Engineer: The target is the type 1 fimbrial protein of Enterobacteriaceae: MKKLALVIAMSGFFMAGASQAASNDVAATLAITGSVQSADNGCTVELDRSVMHIGDYDMASLPFQGQSSSSTANTNVARFTGENCSSSGVAIKFTGTADDQEGSAFVNTTTGSAAAQGIGISVYNGLSNSVMTPNTSSSVVLNKEFLFKVGMVKLKNTSTAPGQVQSSITVEVERL

The starting design is a 74-residue minibinder: SREAEQRRLLREIVKIFEKYQEGKPDEKAFKKTLDELRKAGFSDKTLKQITDHYKLLEKNNGKVYQFSFDYSLQ

Modelled complex:
């Protein structure tokens, strides 16, 4: 099986924005990384935003993991350039460390007393608003663009506490 | 293997959609490939997304340029 893997791990310590959250708010800075990948004679991928700042949200406004995306999710686009991207069929997958509850979100990598608790990061198909499960869900990409959304979610079976959220998510591209 | 067959069918449906966008619809190939996708174990959600996209292509005379569909392989 051949895979075109676009793997960039950015061990970023991007902090949430300068705006302070209210006492129950959650602030997030998210690093989503992808690289230009030359594969199959010139098919490459770039993200419109390689780092996403999710913004501050009231804890009560966040959806639970496993639900479709809501207004708290932010839009991004993966763009594919090259002569073989559309004719060969490509798929996109998001990889990283999944949460240990139901596995539908990526973990918060912030450490210490500033870290939000019980909060993860979900990725969604931007057209269907369906959750893309870390490491396992794929989407076929047509016409060289993949619209997706990223947002904070409450993890099941956990106590929540406000704080900062960071995550590192890898964009993986594979040929069909 | 099952995964290899699933990938082959995904490539086939992509070709059918791309040809439709080029003004070369092939409904017979689409229906055959859709049936093969179902037999290969793709979820009803995935099959509905594929069918809905084909209907959009028909309605818009092939001029649909933003679409993706979700799947998981076994």
């Amino acid at each position: 099986m051949k895979k075109l893997a676009l793997v960039i791990a950015m061990s970023g310590f991007f902090m949430a924005g300068a705006s302070q959250a209210a006492s129950n708010d959650v602030a997030a800075t998210l690093a989503i990384t992808g690289s230009v990948q030359s594969a199959d004679n010139g098919c490459t991928v770039e993200l419109d935003r390689s780092v996403m700042h999710i913004g501050d949200y009231d804890m009560a406004s966040l959806p639970f993991q496993g639900q479709s995306s809501s207004s708290t999710a932010n839009t991004n686009v993966a763009r594919f350039t090259g002569e073989n991207c559309s004719s060969s069929g490509v798929a996109i997958k998001f990889t990283g460390t999944a949460d240990d509850q139901e596995g539908s979100a990526f973990v918060n990598t912030t450490t210490g007393s500033a870290a939000a608790q019980g909060i993860g990061i979900s990725v969604y198909n931007g057209l269907s608003n369906s959750v893309m499960t870390p490491n396992t869900s794929s989407s076929v990409v047509l016409n060289k663009e993949f619209l997706f959304k990223v947002g904070m979610v409450k993890l099941k079976n956990t106590s929540t506490a406000p704080g900062q959220v960071q995550s590192s998510i890898t964009v993986e591209v594979e040929r069909l | 293997s099952r995964e290899a067959e699933q990938r082959r069918l995904l490539r086939e449906i992509v070709k059918i959609f791309e040809k439709y966008q080029e003004g070369k619809p092939d409904e017979k190939a689409f229906k055959k490939t859709l049936d093969e996708l179902r037999k290969a174990g793709f979820s009803d959600k995935t099959l509905k997304q594929i069918t809905d996209h084909y209907k959009l292509l028909e309605k818009n005379n092939g001029k649909v340029y933003q679409f993706s569909f979700d799947y998981s392989l076994q």

How does it sit?

Analyst: Every structure and outcome here is computed, with effects judged by a predicted score for the interface and nothing measured in a lab. On the binder's first helix, Arg7 forms a salt bridge with the target's Glu174, Leu10 and Arg11 lie against Leu176, Val14 and Phe17 meet Leu142, and Gln21 hydrogen-bonds to Asn143. A binder loop, from Gln66 to Tyr71, runs past the target's Asn125 and pairs with the backbone of Ser138 and Val140.

Engineer: What does alanine in place of the binder's Arg7 do?

Analyst: Computed binding goes down. Arginine pairs with the negative charge of the target's Glu174, while alanine keeps no lasting contact. Losing that salt bridge is the likely cost.

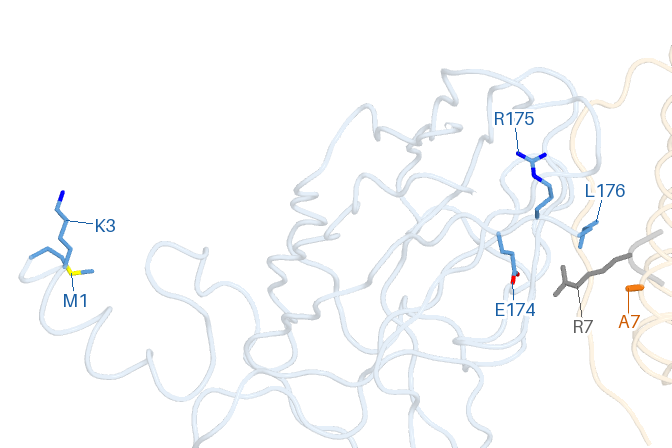
Alanine in place of Arg7 near the target's Glu174, with the old side chain gray, the new one orange and target residues blue. In every panel, a dashed line is a polar contact in that particular model; the text follows the consensus of the predictions, so the two can differ.

Engineer: And tyrosine in place of Phe17?

Analyst: The score is about level. Either ring rests against the target's Leu142, and the added hydroxyl finds no partner there. Phe17 stays.

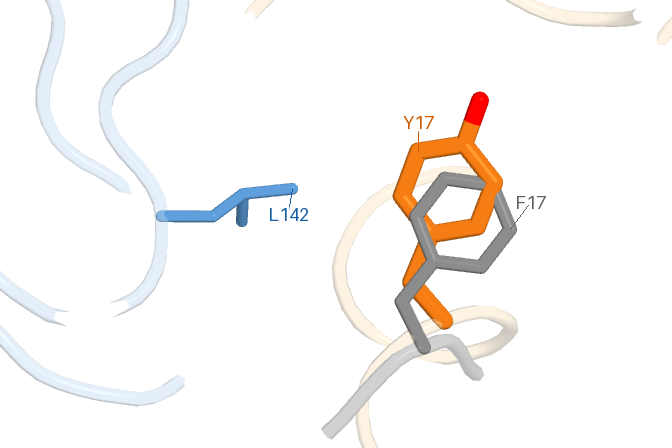
Tyrosine in place of Phe17, beside the target's Leu142.

Engineer: What about phenylalanine in place of Tyr71, in the loop?

Analyst: That design is superior by the score and becomes the best design so far. Both residues touch the target's Ala91, Ser138, Ser139, Val140 and Leu176, and both pair with the backbone of Ser138, so the contacts don't explain the gain. Possibly this partly nonpolar site prefers a ring with no hydroxyl to bury.

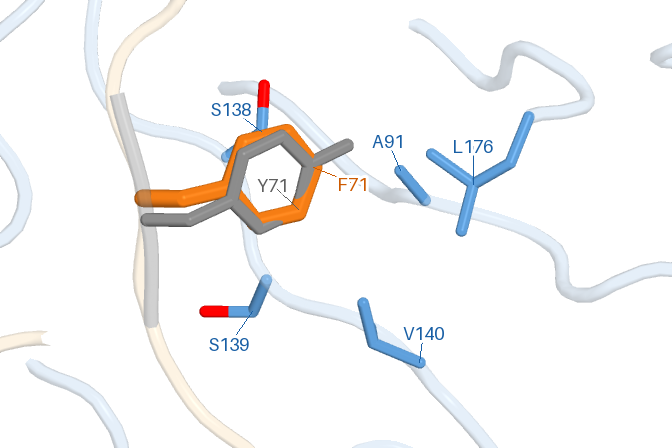
Phenylalanine in place of Tyr71, among the target's Ala91, Ser138, Val140 and Leu176.

Engineer: With Phe71 carried forward, how does methionine in place of Gln66 fare?

Analyst: Computed binding hardly moves. In this design glutamine only grazes the target's Leu127 and Asn143, whereas methionine settles against Leu127 and Glu145. However, the binder's Tyr65 loses a backbone hydrogen bond to Asn143, and the changes may cancel. Gln66 stays.

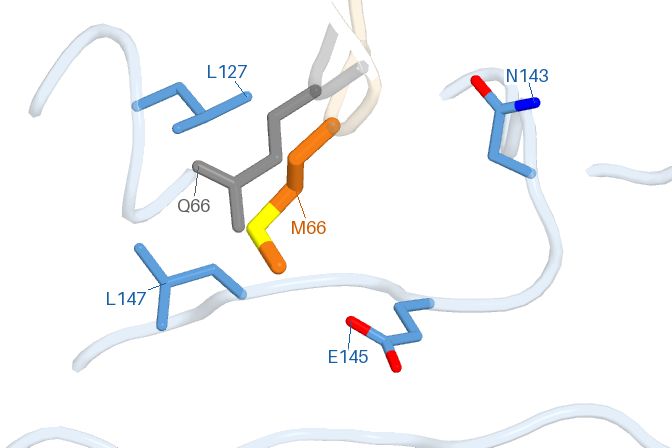
Methionine in place of Gln66, with the target's Leu127, Asn143 and Glu145.

Engineer: Glutamine in place of Asp70?

Analyst: It is far inferior by the score. Aspartate hydrogen-bonds to the target's Asn125 and Ser139, while the longer, neutral glutamine bonds to the backbone of Val131 instead. Aspartate's short reach or its charge seems to suit this polar patch.

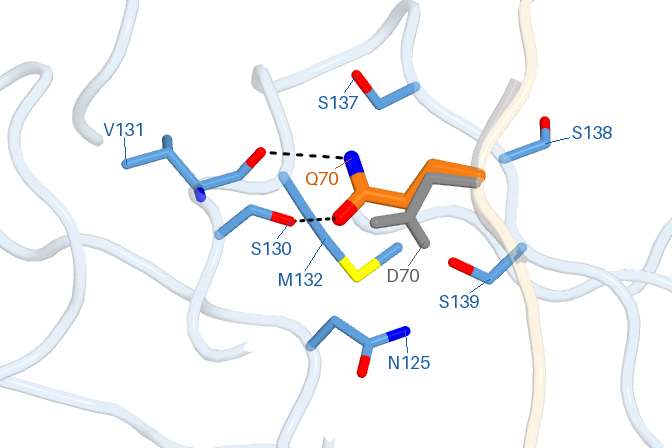
Glutamine in place of Asp70, near the target's Asn125, Val131 and Ser139.

Engineer: On the helix, what happens with tryptophan in place of Arg11?

Analyst: Computed binding goes down. Arginine lies along the target's Leu176, but tryptophan sits against Ser88 and Gly89. Those small residues probably offer the ring less nonpolar surface than leucine offers arginine's flexible stem.

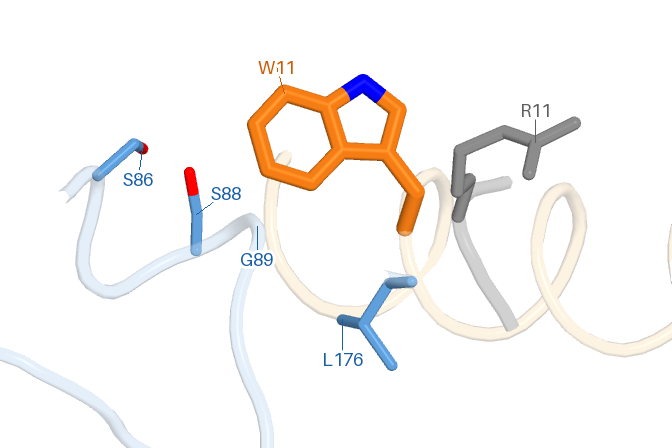
Tryptophan in place of Arg11, with the target's Ser88, Gly89 and Leu176.

Engineer: How about arginine in place of Phe71?

Analyst: This design is inferior by the score. The ring's contacts with the target's Ala91, Ser138 through Val140, and Leu176 give way to backbone pairing with Thr136, and the binder shifts. Its Val14 and Tyr65 change partners, and its Arg7 loses the salt bridge. A charged side chain appears ill suited to the ring's site.

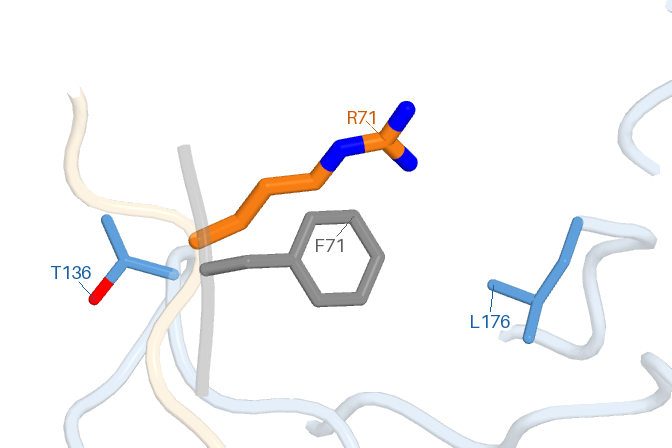
Arginine in place of Phe71 near the target's Thr136 and Leu176, with the old binder laid onto the new pose.

Engineer: And phenylalanine in place of Leu10?

Analyst: Computed binding goes down sharply. Leucine fits against the target's Leu176, whereas phenylalanine only skims it and Val140. The binder also loses packing between its Val14 and the target's Leu142, packing between its Asp70 and Asn125, and the backbone bond from its Phe69 to Val140. The larger ring may disturb how both helix and loop are seated.

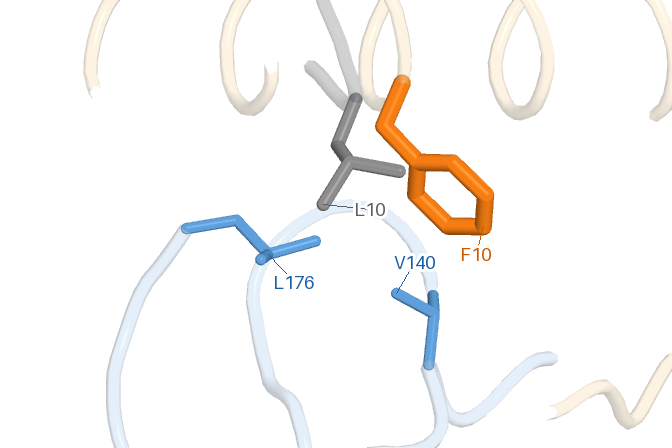
Phenylalanine in place of Leu10, beside the target's Val140 and Leu176.

Engineer: What does histidine in place of Ser72 give?

Analyst: A design that is inferior by the score. Serine scarcely reaches the target's Thr136 and Ser137, while histidine leans on Ser137 and hydrogen-bonds to it. The added contact leaves the decline unexplained.

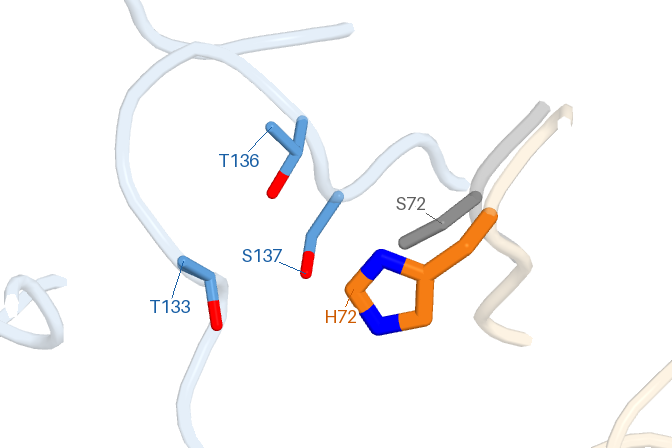
Histidine in place of Ser72, near the target's Thr136 and Ser137.

Engineer: Methionine in place of Val14?

Analyst: The score is essentially unchanged. Valine touches the target's Leu142; methionine reaches Ser87, Ser88 and Val140 instead, and the binder's Lys15 also meets Ser88. It looks like an even trade, and Val14 stays.

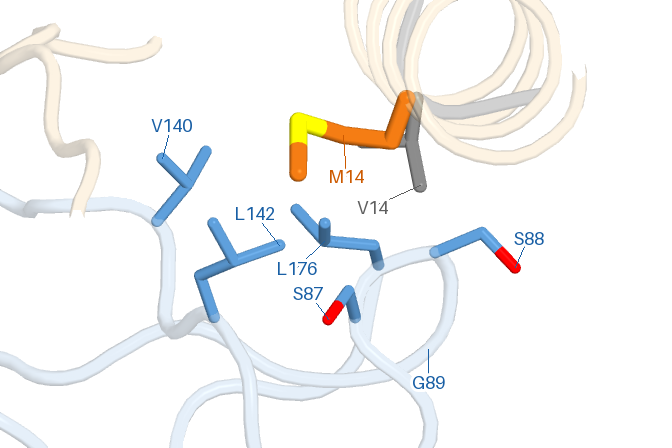
Methionine in place of Val14, among the target's Ser87, Ser88, Val140 and Leu142.

Engineer: What about alanine in place of Ser72?

Analyst: Computed binding holds about steady, so serine is kept. Alanine, like serine, only brushes the target's Thr136, which suggests the hydroxyl contributes little in this design.

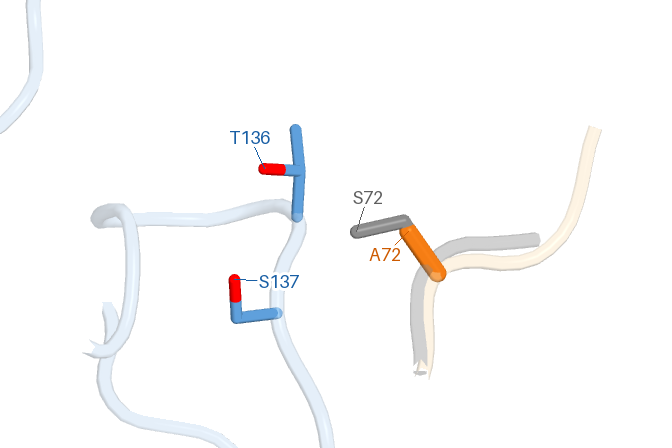
Alanine in place of Ser72, with the target's Thr136 and Ser137.

Engineer: How does phenylalanine in place of Val14 compare?

Analyst: It is inferior by the score. The ring keeps valine's contact with the target's Leu142 and adds Ser86, Ser88, Gly89, Val140 and Leu176. Since flexible methionine is tolerated, the trouble may be a rigid ring crowding the space. Touching more residues need not mean fitting better.

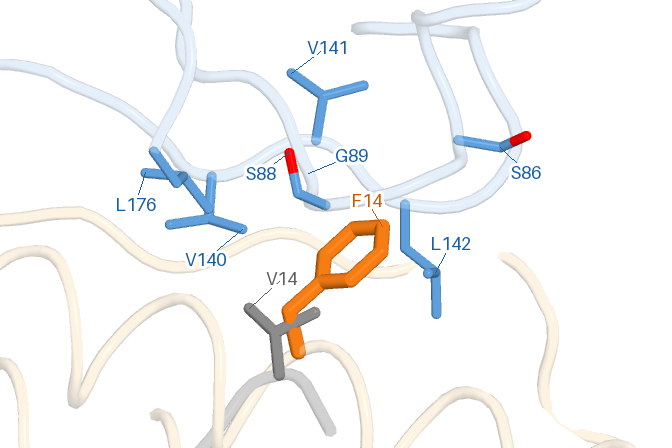
Phenylalanine in place of Val14, among the target's Ser88, Val140, Leu142 and Leu176.

Engineer: And glycine in place of Phe69?

Analyst: Computed binding goes up by a large margin, making this the best design so far. Phenylalanine rests on the target's Val140 and pairs with its backbone, while glycine makes a backbone hydrogen bond to Ser139. Elsewhere, the binder's Val14 gains contact with Val140, its Tyr65 trades a hydrogen bond to Asn143 for packing, and its Gln66 takes over from Ser68 in bonding to the target's Asn125. The binder's Arg7 loses its salt bridge. Glycine's small size and backbone freedom may let the interface settle differently.

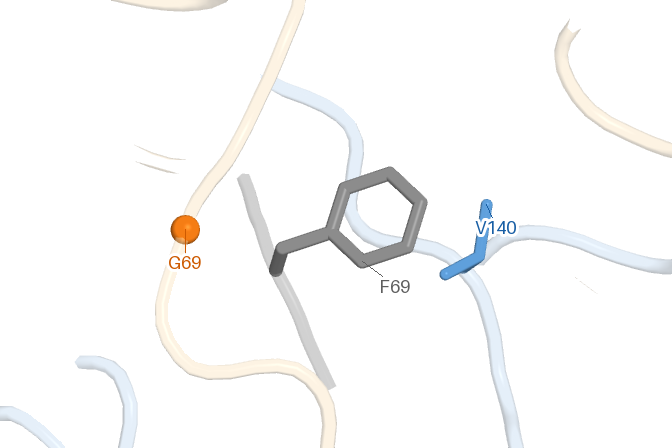
Glycine in place of Phe69, beside the target's Val140.

Engineer: With Gly69 and Phe71 both kept, what does leucine in place of Phe67 do?

Analyst: The design is far inferior by the score. Leucine keeps the same target partners, touching Val140 and Leu142 and bonding through its backbone to Asn125. But the binder's Phe71 loses its packing against Ser138 and Ser139, even as its Tyr65 regains a hydrogen bond to Asn143. The ring at position 67 may help hold the rest of the loop in place.

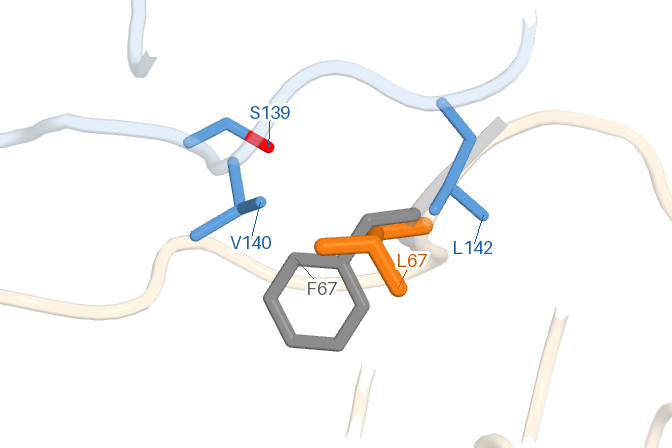
Leucine in place of Phe67, near the target's Ser139, Val140 and Leu142.

Engineer: Tryptophan in place of Arg7?

Analyst: Computed binding goes down. Here arginine hydrogen-bonds to the backbone of the target's Arg175 and lies against Leu176. Tryptophan touches Glu174 and Leu176 without that bond. Together with the alanine swap, this suggests the position benefits from a long side chain making a polar contact.

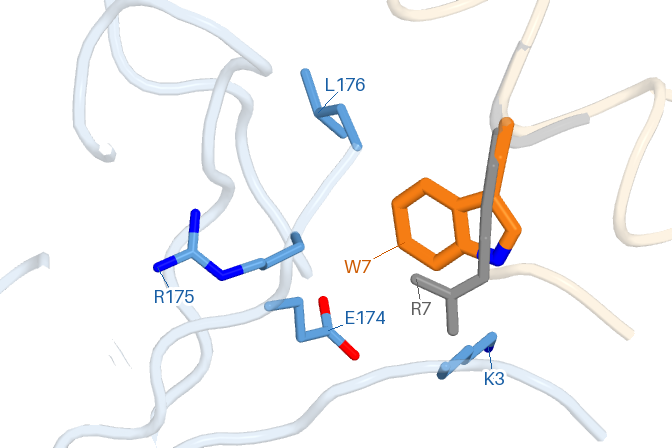
Tryptophan in place of Arg7, with the target's Glu174, Arg175 and Leu176.

Engineer: Which design is best overall?

Analyst: The one with glycine in place of Phe69 and phenylalanine in place of Tyr71. It is far superior to the start by the score, and its interface is predicted with confidence. Its sequence is: SREAEQRRLLREIVKIFEKYQEGKPDEKAFKKTLDELRKAGFSDKTLKQITDHYKLLEKNNGKVYQFSGDFSLQ

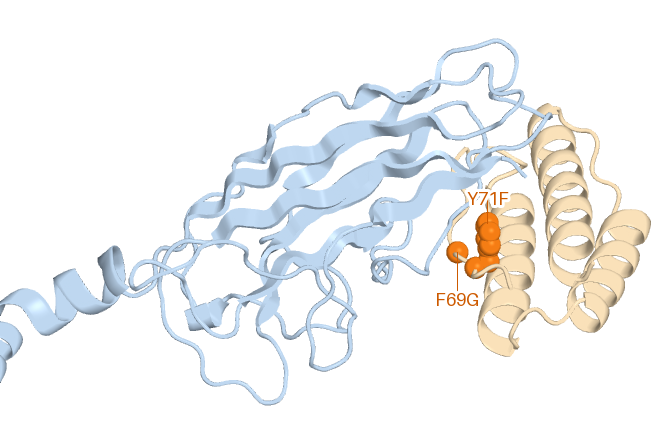
The whole final complex, with the target pale blue, the binder pale orange and side chains that differ from the start as orange spheres.

Engineer: So what does this target want from a binder?

Analyst: The predictions favor a helix and loop that together cover the target's Val140, Leu142 and Leu176. On the binder's helix, that means arginine at 7 and 11 to combine packing with polar contacts, leucine at 10, and valine or flexible methionine at 14. In the loop, they favor phenylalanine at 67 and 71, glycine at 69, and backbone hydrogen bonds to the target's Ser138 and Ser139. Aspartate beats glutamine at 70, though that comparison is made with Phe69 present. Tyrosine at 17, methionine at 66 and alanine at 72 make little difference.

They argue against aromatic rings at 7, 10, 11 and 14, alanine at 7, leucine at 67, arginine at 71 and histidine at 72.